A tyrosine on a helix of the target, a gluconate 2-dehydrogenase subunit 3 family protein from an unclassified Microbulbifer, lay where two helices of an 82-residue minibinder came together. Every structure and every effect on binding described here came from computer prediction, and none was measured.

Target sequence: MINRRKFIQGLATVGGTSLALTCTEQQALAAADIFFKSRRTDAYRARLFSIEQLTTLHKICFYLIPATDTPGAAETECHLFVDHYLTDCIEEQTQLKTKRLLHELEEGATARYGHPFIHLAPEQSVALLESLDTGIAPFNPDLQQDFRNLKFLVCLGYYTSFTGATRELAYQAIPGGFKGSVPLDQTGKAWGSLPRI

Starting binder: QLSELLEPQKKLIKPLSKEVESSDLSEEQKKKWKKIQEEEKKIEELAESGDLSEEELEELEKKARKFFIKFIFFIAFNVTNQ

In silico complex, binder last:
């Protein structure tokens, strides 16, 4: 299992991605605000990725930033954030490269282990993702940069999801709450809230 | 009370902050890093004040989100190449 600290340290060693050059901090902030507003109403629908692609990406998130005593990237729905961010902020060429990356990961899983990525054991999944990250067989080295870009987007979604969780927990910590607010436990979504644990 | 809401975020930030502090940063990069740390401190102080209005909670969320974006972009552009 990829340690959360190893992933964060790996992000630091991956470098400034070409993706950061295509989006500003202001655009990233605007995209995050829109996404988390749609999450509050449970209204988000994927626009770029198929259901199968989202399932693959969700499992990637599970390994990139695993849950510990705090939620990980899968629990904070970073796969949906990536769909949103690519759709709103990123040019079509990079959108297509990300779809190709997910396809090639599934092809690599089949070539190396005889099974789809979503069916691999944890050790196999981590080994395959590390091969993608280092640009070695069964992957074309060109995919290494696309994976680095994906890691940046997952990280961006993860850190901004804690901002939303900070606000949600603050509502619960204030006795009596806001009169116009619906208590979170009234929605029956204690684990379904961000960080929904 | 509200300071506990930032504990998960602090656990995530600590390892990256250590990586930044061990890096060979230029003087310009050190200035940017110091400003980012000052923003974190202001967010912690606001969160510790207690009894936040709805407007103050929204302000806290905006400041925190902006901080995290600056932090991640700094890491991506400034720390990751030797």
């Amino acid at each position: 299992m990829i340690n959360r600290r190893k992933f964060i340290q790996g992000l630091a060693t991956v470098g400034g991605t070409s993706l950061a050059l295509t989006c500003t901090e202001q655009q990233a902030l605007a995209a995050a605000d829109i996404f988390f507003k749609s999450r509050r109403t449970d209204a988000y629908r994927a626009r770029l990725f198929s259901i199968e692609q989202l399932t693959t990406l969700h499992k990637i998130c599970f390994y990139l930033i695993p849950a510990t005593d705090t939620p990980g990237a899968a629990e904070t729905e970073c796969h949906l954030f990536v769909d949103h961010y690519l759709t709103d902020c990123i040019e079509e060429q990079t959108q297509l490269k990300t779809k190709r990356l997910l396809h090639e990961l599934e092809e690599g899983a089949t070539a190396r282990y005889g099974h789809p990525f979503i069916h691999l054991a944890p050790e196999q999944s981590v080994a395959l993702l590390e091969s993608l990250d280092t640009g070695i067989a069964p992957f074309n080295p060109d995919l290494q940069q696309d994976f680095r870009n994906l890691k940046f987007l997952v990280c961006l979604g993860y850190y901004t999801s804690f901002t939303g969780a900070t606000r949600e927990l603050a509502y619960q910590a204030i006795p009596g709450g806001f009169k116009g607010s619906v208590p979170l436990d009234q929605t029956g979504k204690a684990w379904g809230s961000l960080p929904r644990i | 009370q509200l300071s506990e809401l930032l504990e998960p975020q602090k656990k995530l930030i600590k390892p990256l902050s250590k990586e930044v502090e061990s890096s060979d940063l230029s003087e310009e990069q050190k200035k940017k890093w110091k400003k980012i740390q000052e923003e974190e401190k202001k967010i912690e102080e606001l969160a510790e004040s207690g009894d936040l209005s709805e407007e103050e909670l929204e302000e806290l969320e905006k400041k925190a989100r902006k901080f995290f974006i600056k932090f991640i972009f700094f890491i991506a552009f400034n720390v990751t190449n030797q």

That tyrosine, Y159, touched L12 and L16 on the binder's first helix and F68 and I72 on its third.

## Variant 1: position 68

The mutation was F to Q at position 68, where the ring had rested against target Y159. In the prediction, it appeared neutral and was not kept. Glutamine still touched Y159 and added a hydrogen bond to its backbone, perhaps compensating for the lost ring.

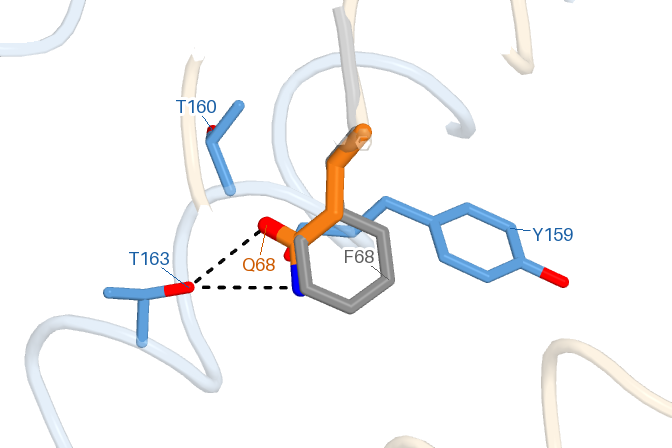
F to Q at position 68, with the old side chain gray, the new one orange, and target Y159, T160 and T163 blue. The close-ups each come from a single predicted structure, whose polar contacts are dashed; the description keeps to bonds found in a majority of the models.

## Variant 2: positions 8 and 12

This variant combined P to T at position 8 and L to R at position 12, both on the first helix. Proline had touched target T70, and leucine target R4, Y158, Y159 and F162. Built into the starting design, the pair tightened predicted binding and was carried forward.

Threonine stayed against T70, while arginine added hydrogen bonds to target Y158 and the backbone of P71. Those bonds may have helped, as may removing a proline from a helix, but the effects could not be separated.

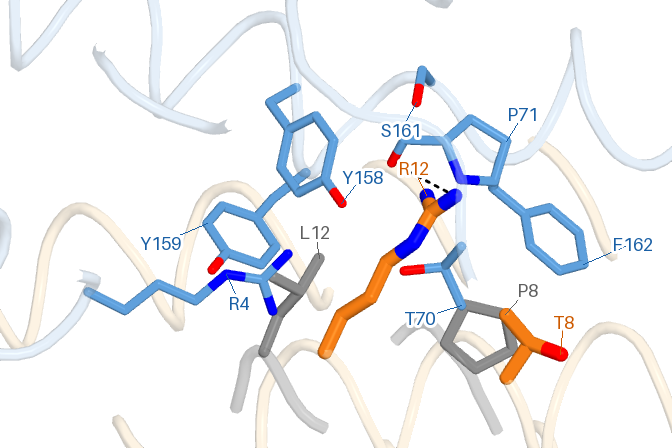
P to T at position 8 and L to R at position 12, with target T70, P71, Y158 and Y159.

## Variant 3: positions 9, 19 and 64

Three mutations came together: Q to F at position 9, E to V at position 19 and, on the third helix, A to M at position 64. Glutamine and alanine had touched target F162, while glutamate had met target I8 and formed a salt bridge with R5. The set outperformed the best design so far in the modeling and replaced it.

Valine kept I8 without the salt bridge, methionine lay against F162, and the new phenylalanine found no lasting partner. Binder T8 and R12 also reached F162. Better burial of that ring may have contributed, though no single mutation could be credited.

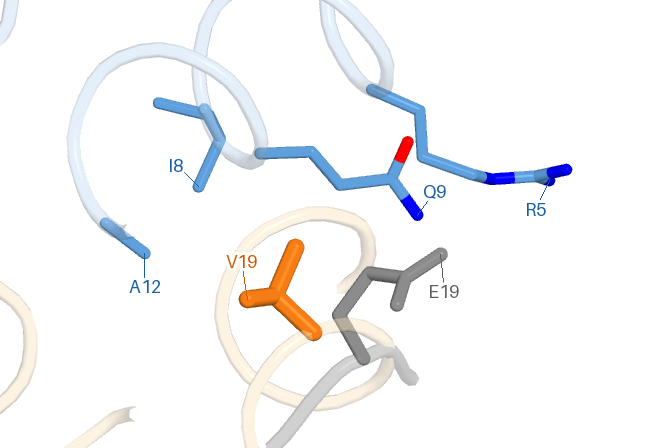
E to V at position 19, with target R5, I8, Q9 and A12.

## Variant 4: position 62

K to T at position 62 replaced a third-helix lysine that had no persistent target contact. When it was modeled, the complex was essentially unaffected, and lysine stayed. Threonine likewise found no partner, which probably explained the indifference.

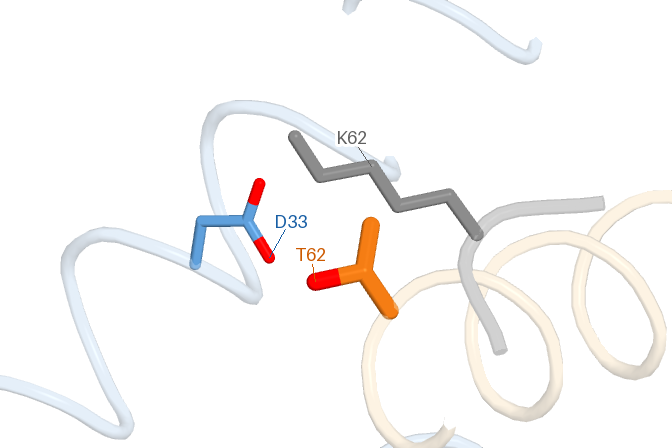
K to T at position 62, with target D33.

## Variant 5: glutamate at 65

Next came R to E at position 65, on the third helix. Arginine had lain against target L29 and T160, hydrogen-bonding to the latter's backbone. By computation, the mutation appeared to compromise binding severely, and it was dropped. The binder could not be placed reliably, so repulsion from the nearby target D33 was only a plausible cause.

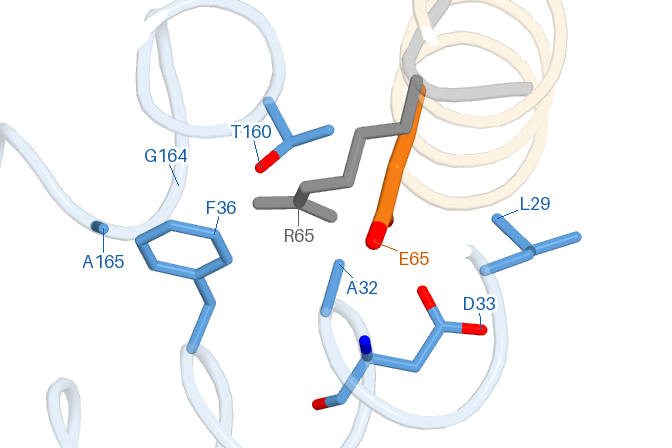
R to E at position 65, overlaid on the earlier design's pose, with target L29, D33 and T160.

## Variant 6: phenylalanine at 65

R to F at position 65 exchanged the same arginine, with its bond to target T160, for an aromatic ring. Introduced into the best design so far, it greatly loosened predicted binding and was discarded. The ring touched target L29, A32, F36 and T160, so contact was not lacking. Its rigid bulk may have fitted poorly.

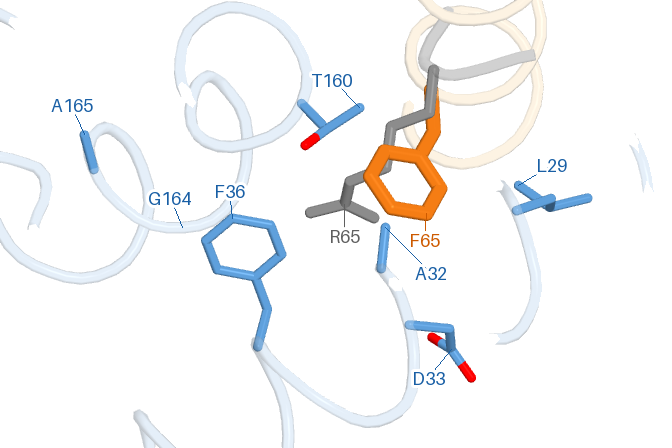
R to F at position 65, with target L29, A32, F36 and T160.

## Variant 7: aspartate at 65

R to D at position 65 put a short acid where arginine had met target L29 and T160. Its computed standing fell far below the best design so far, which was retained. The binder shifted, aspartate held no stable contact, and binder E61 left target T163. Negative charge near target D33 was again a possible reason.

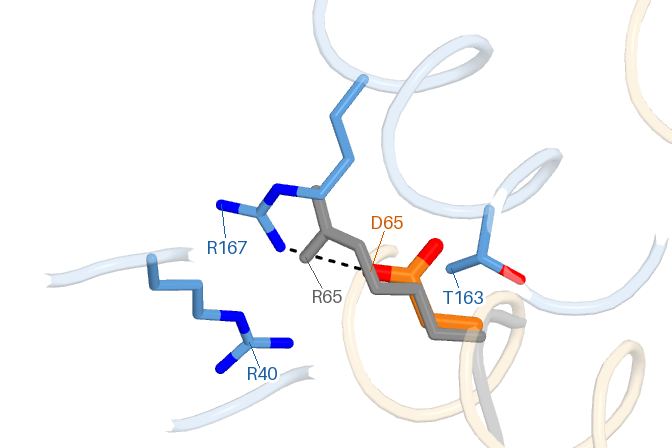
R to D at position 65, with the old binder overlaid on the new pose and target R40, T163 and R167.

## Variant 8: valine at 65

R to V at position 65 offered a small, branched side chain in place of the arginine beside target L29 and T160. When this was modeled, the complex was stabilized, and valine was adopted. It nestled against target T160 and T163. Arginine's hydrogen bond was evidently dispensable, and the site seemed to prefer a compact, uncharged residue.

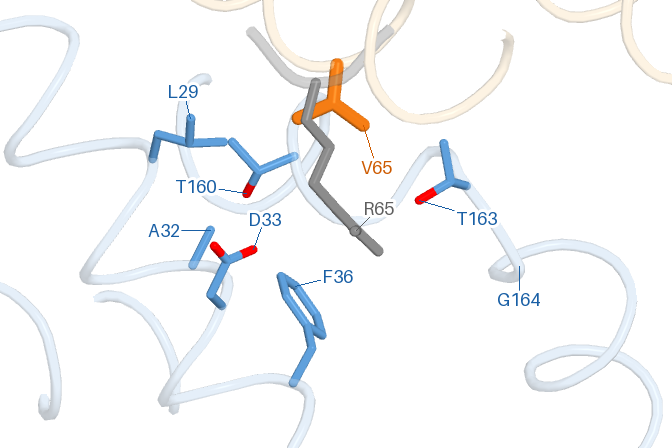
R to V at position 65, with target L29, D33, T160 and T163.

## Variant 9: position 76

A to E at position 76 altered a residue late in the third helix that had touched target F152. Predicted binding appeared about the same, so alanine remained. Glutamate hydrogen-bonded to target S18 and touched A20 instead of F152, apparently an even trade.

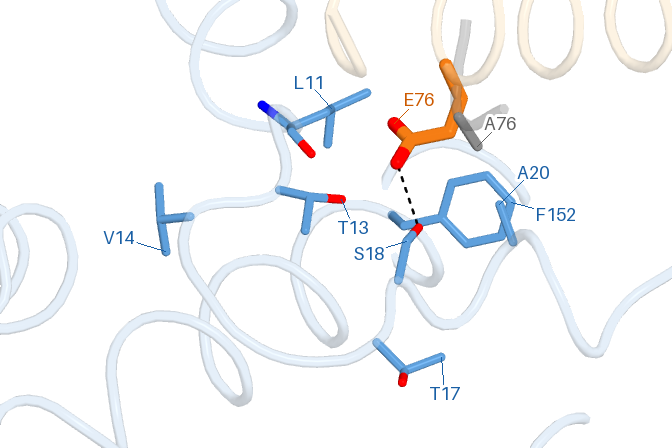
A to E at position 76, with target S18, A20 and F152.

## Variant 10: position 12

The mutation was R to M at position 12. Arginine had contacted target Y158, Y159 and F162, with its backbone hydrogen-bonded to Y159. Placed in the best design so far, methionine loosened predicted binding and was not kept. It made the same contacts, so these did not explain the loss.

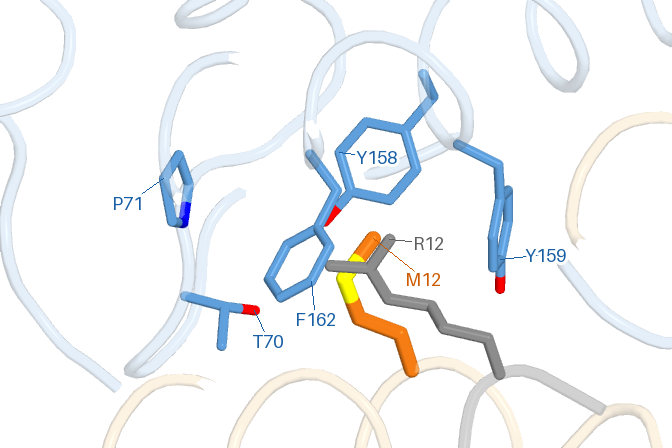
R to M at position 12, with target Y158, Y159 and F162.

## Variant 11: position 18

K to E at position 18 reversed the charge of a first-helix residue with no regular target partner. This variant was predicted to outperform the best design so far and took its place. Glutamate formed a salt bridge with target R5, probably turning an unfavorable pairing of positive charges into an attraction.

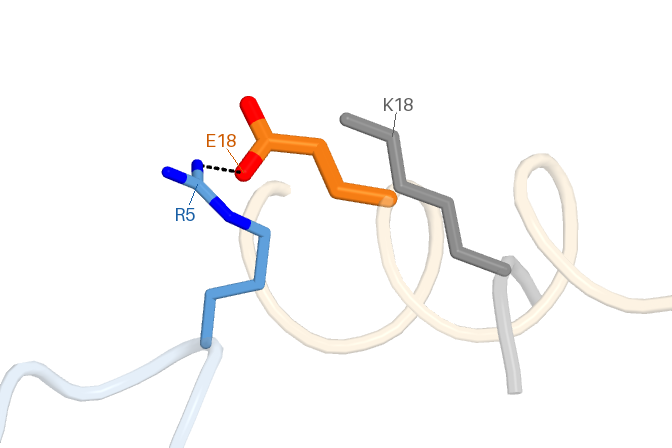
K to E at position 18, with target R5.

## Variant 12: arginine at 65

V to R at position 65 restored the original residue where valine had been touching target T160 and F162. The modeled complex was destabilized, and valine stayed.

Arginine formed a salt bridge with target D33 and hydrogen bonds to T160 and T163. Elsewhere, however, binder R12, E58 and E61 lost polar links to target Y159, R167 and G164, respectively. Accommodating the long side chain may have cost more than it gained locally.

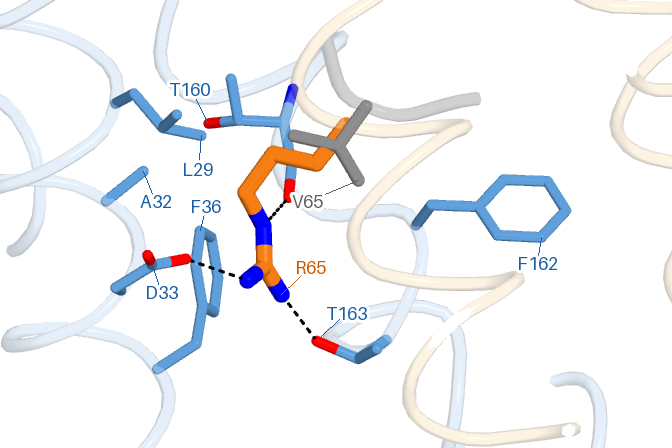
V to R at position 65, with target D33, T160, F162 and T163.

## Variant 13: positions 12 and 76

R to N at position 12 was paired with A to E at position 76. Arginine had touched target F162 and hydrogen-bonded to Y158, Y159 and S161. Alanine had touched target F152, its backbone bonding to T13 and R148. In the prediction, the pair appeared to compromise binding and was set aside.

Asparagine retained only Y159, while glutamate met target S18, A20 and F152. Since glutamate alone had been neutral in an earlier design, shortening residue 12 was the likelier cause.

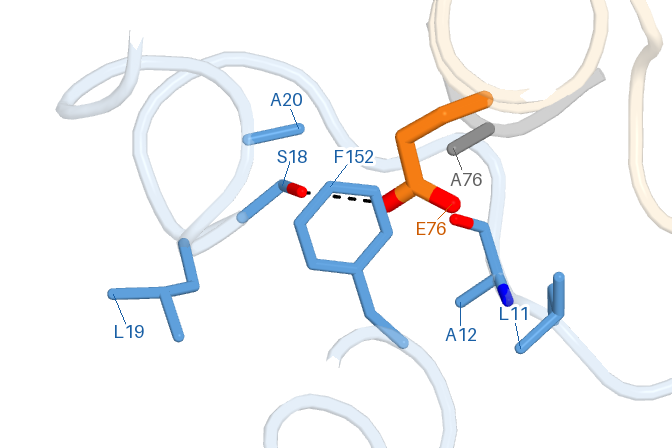
A to E at position 76, with target S18, A20 and F152.

## Variant 14: positions 12 and 68

Here R to N at position 12 accompanied F to M at position 68. Both old residues had touched target Y159 and F162, and arginine also Y158 and S161. Engineered into the best design so far, the mutations loosened predicted binding, and neither was kept. Methionine preserved the ring's partners while asparagine again reached only Y159, which pointed to position 12 without isolating it.

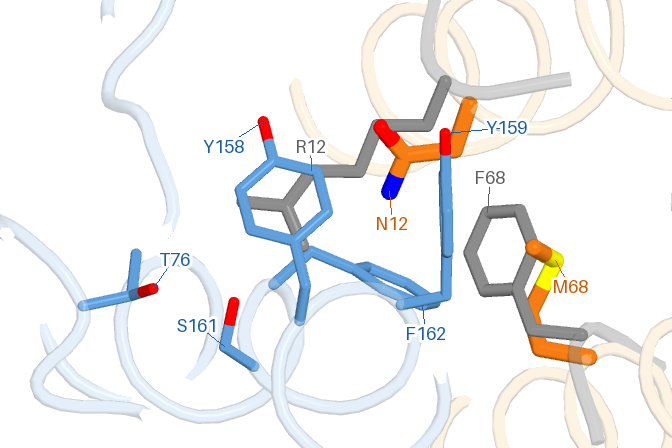
R to N at position 12 and F to M at position 68, with target Y158, Y159, S161 and F162.

## Variant 15: position 80

T to F at position 80 changed a residue in the binder's terminal loop that had only grazed target A12 and T13. In computed standing, it trailed the best design so far by a wide margin and was dropped. The ring rested on A12, but distant binder residues E58 and E61 lost bonds to target R167 and A165. The added bulk may have nudged the third helix.

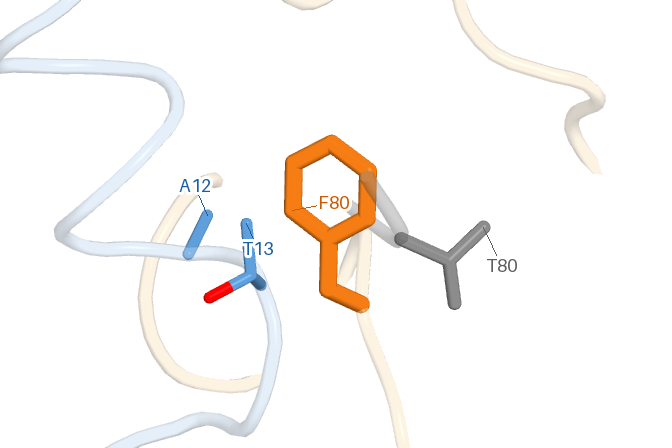
T to F at position 80, with target A12 and T13.

## What the predictions favored

The overall best was variant 11, which also carried the mutations of variants 2, 3 and 8. It was predicted to bind far better than the start, with a confidently modeled interface.

Final binder: QLSELLETFKKRIKPLSEVVESSDLSEEQKKKWKKIQEEEKKIEELAESGDLSEEELEELEKKMVKFFIKFIFFIAFNVTNQ

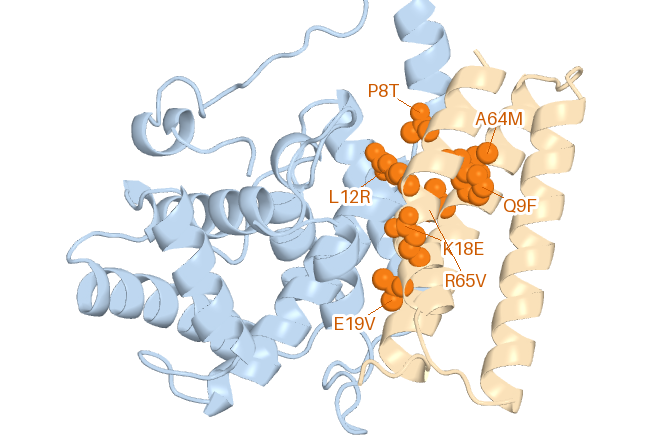
The final complex, with the target pale blue, the binder pale orange and side chains that differ from the start as orange spheres.

The predictions favored a hydrophobic center, with binder L16, F68 and I72 around target Y159, and binder L5, F9 and M64 around target F162. Binder I69 and F73 extended this surface, though they were never varied, and position 68 tolerated glutamine. At the edges, binder E18 and E58 paired with target R5 and R167, while binder E61 hydrogen-bonded to the target backbone from G164 to T166. Of these acids, only E18 was tested directly.

The clearest predicted preferences were a long arginine at 12, beside target Y158 and Y159, an acid at 18, and a compact valine at 65, against target T160. The predictions argued against methionine and probably asparagine at 12, and most strongly against acids at 65 and a bulky ring at either 65 or 80.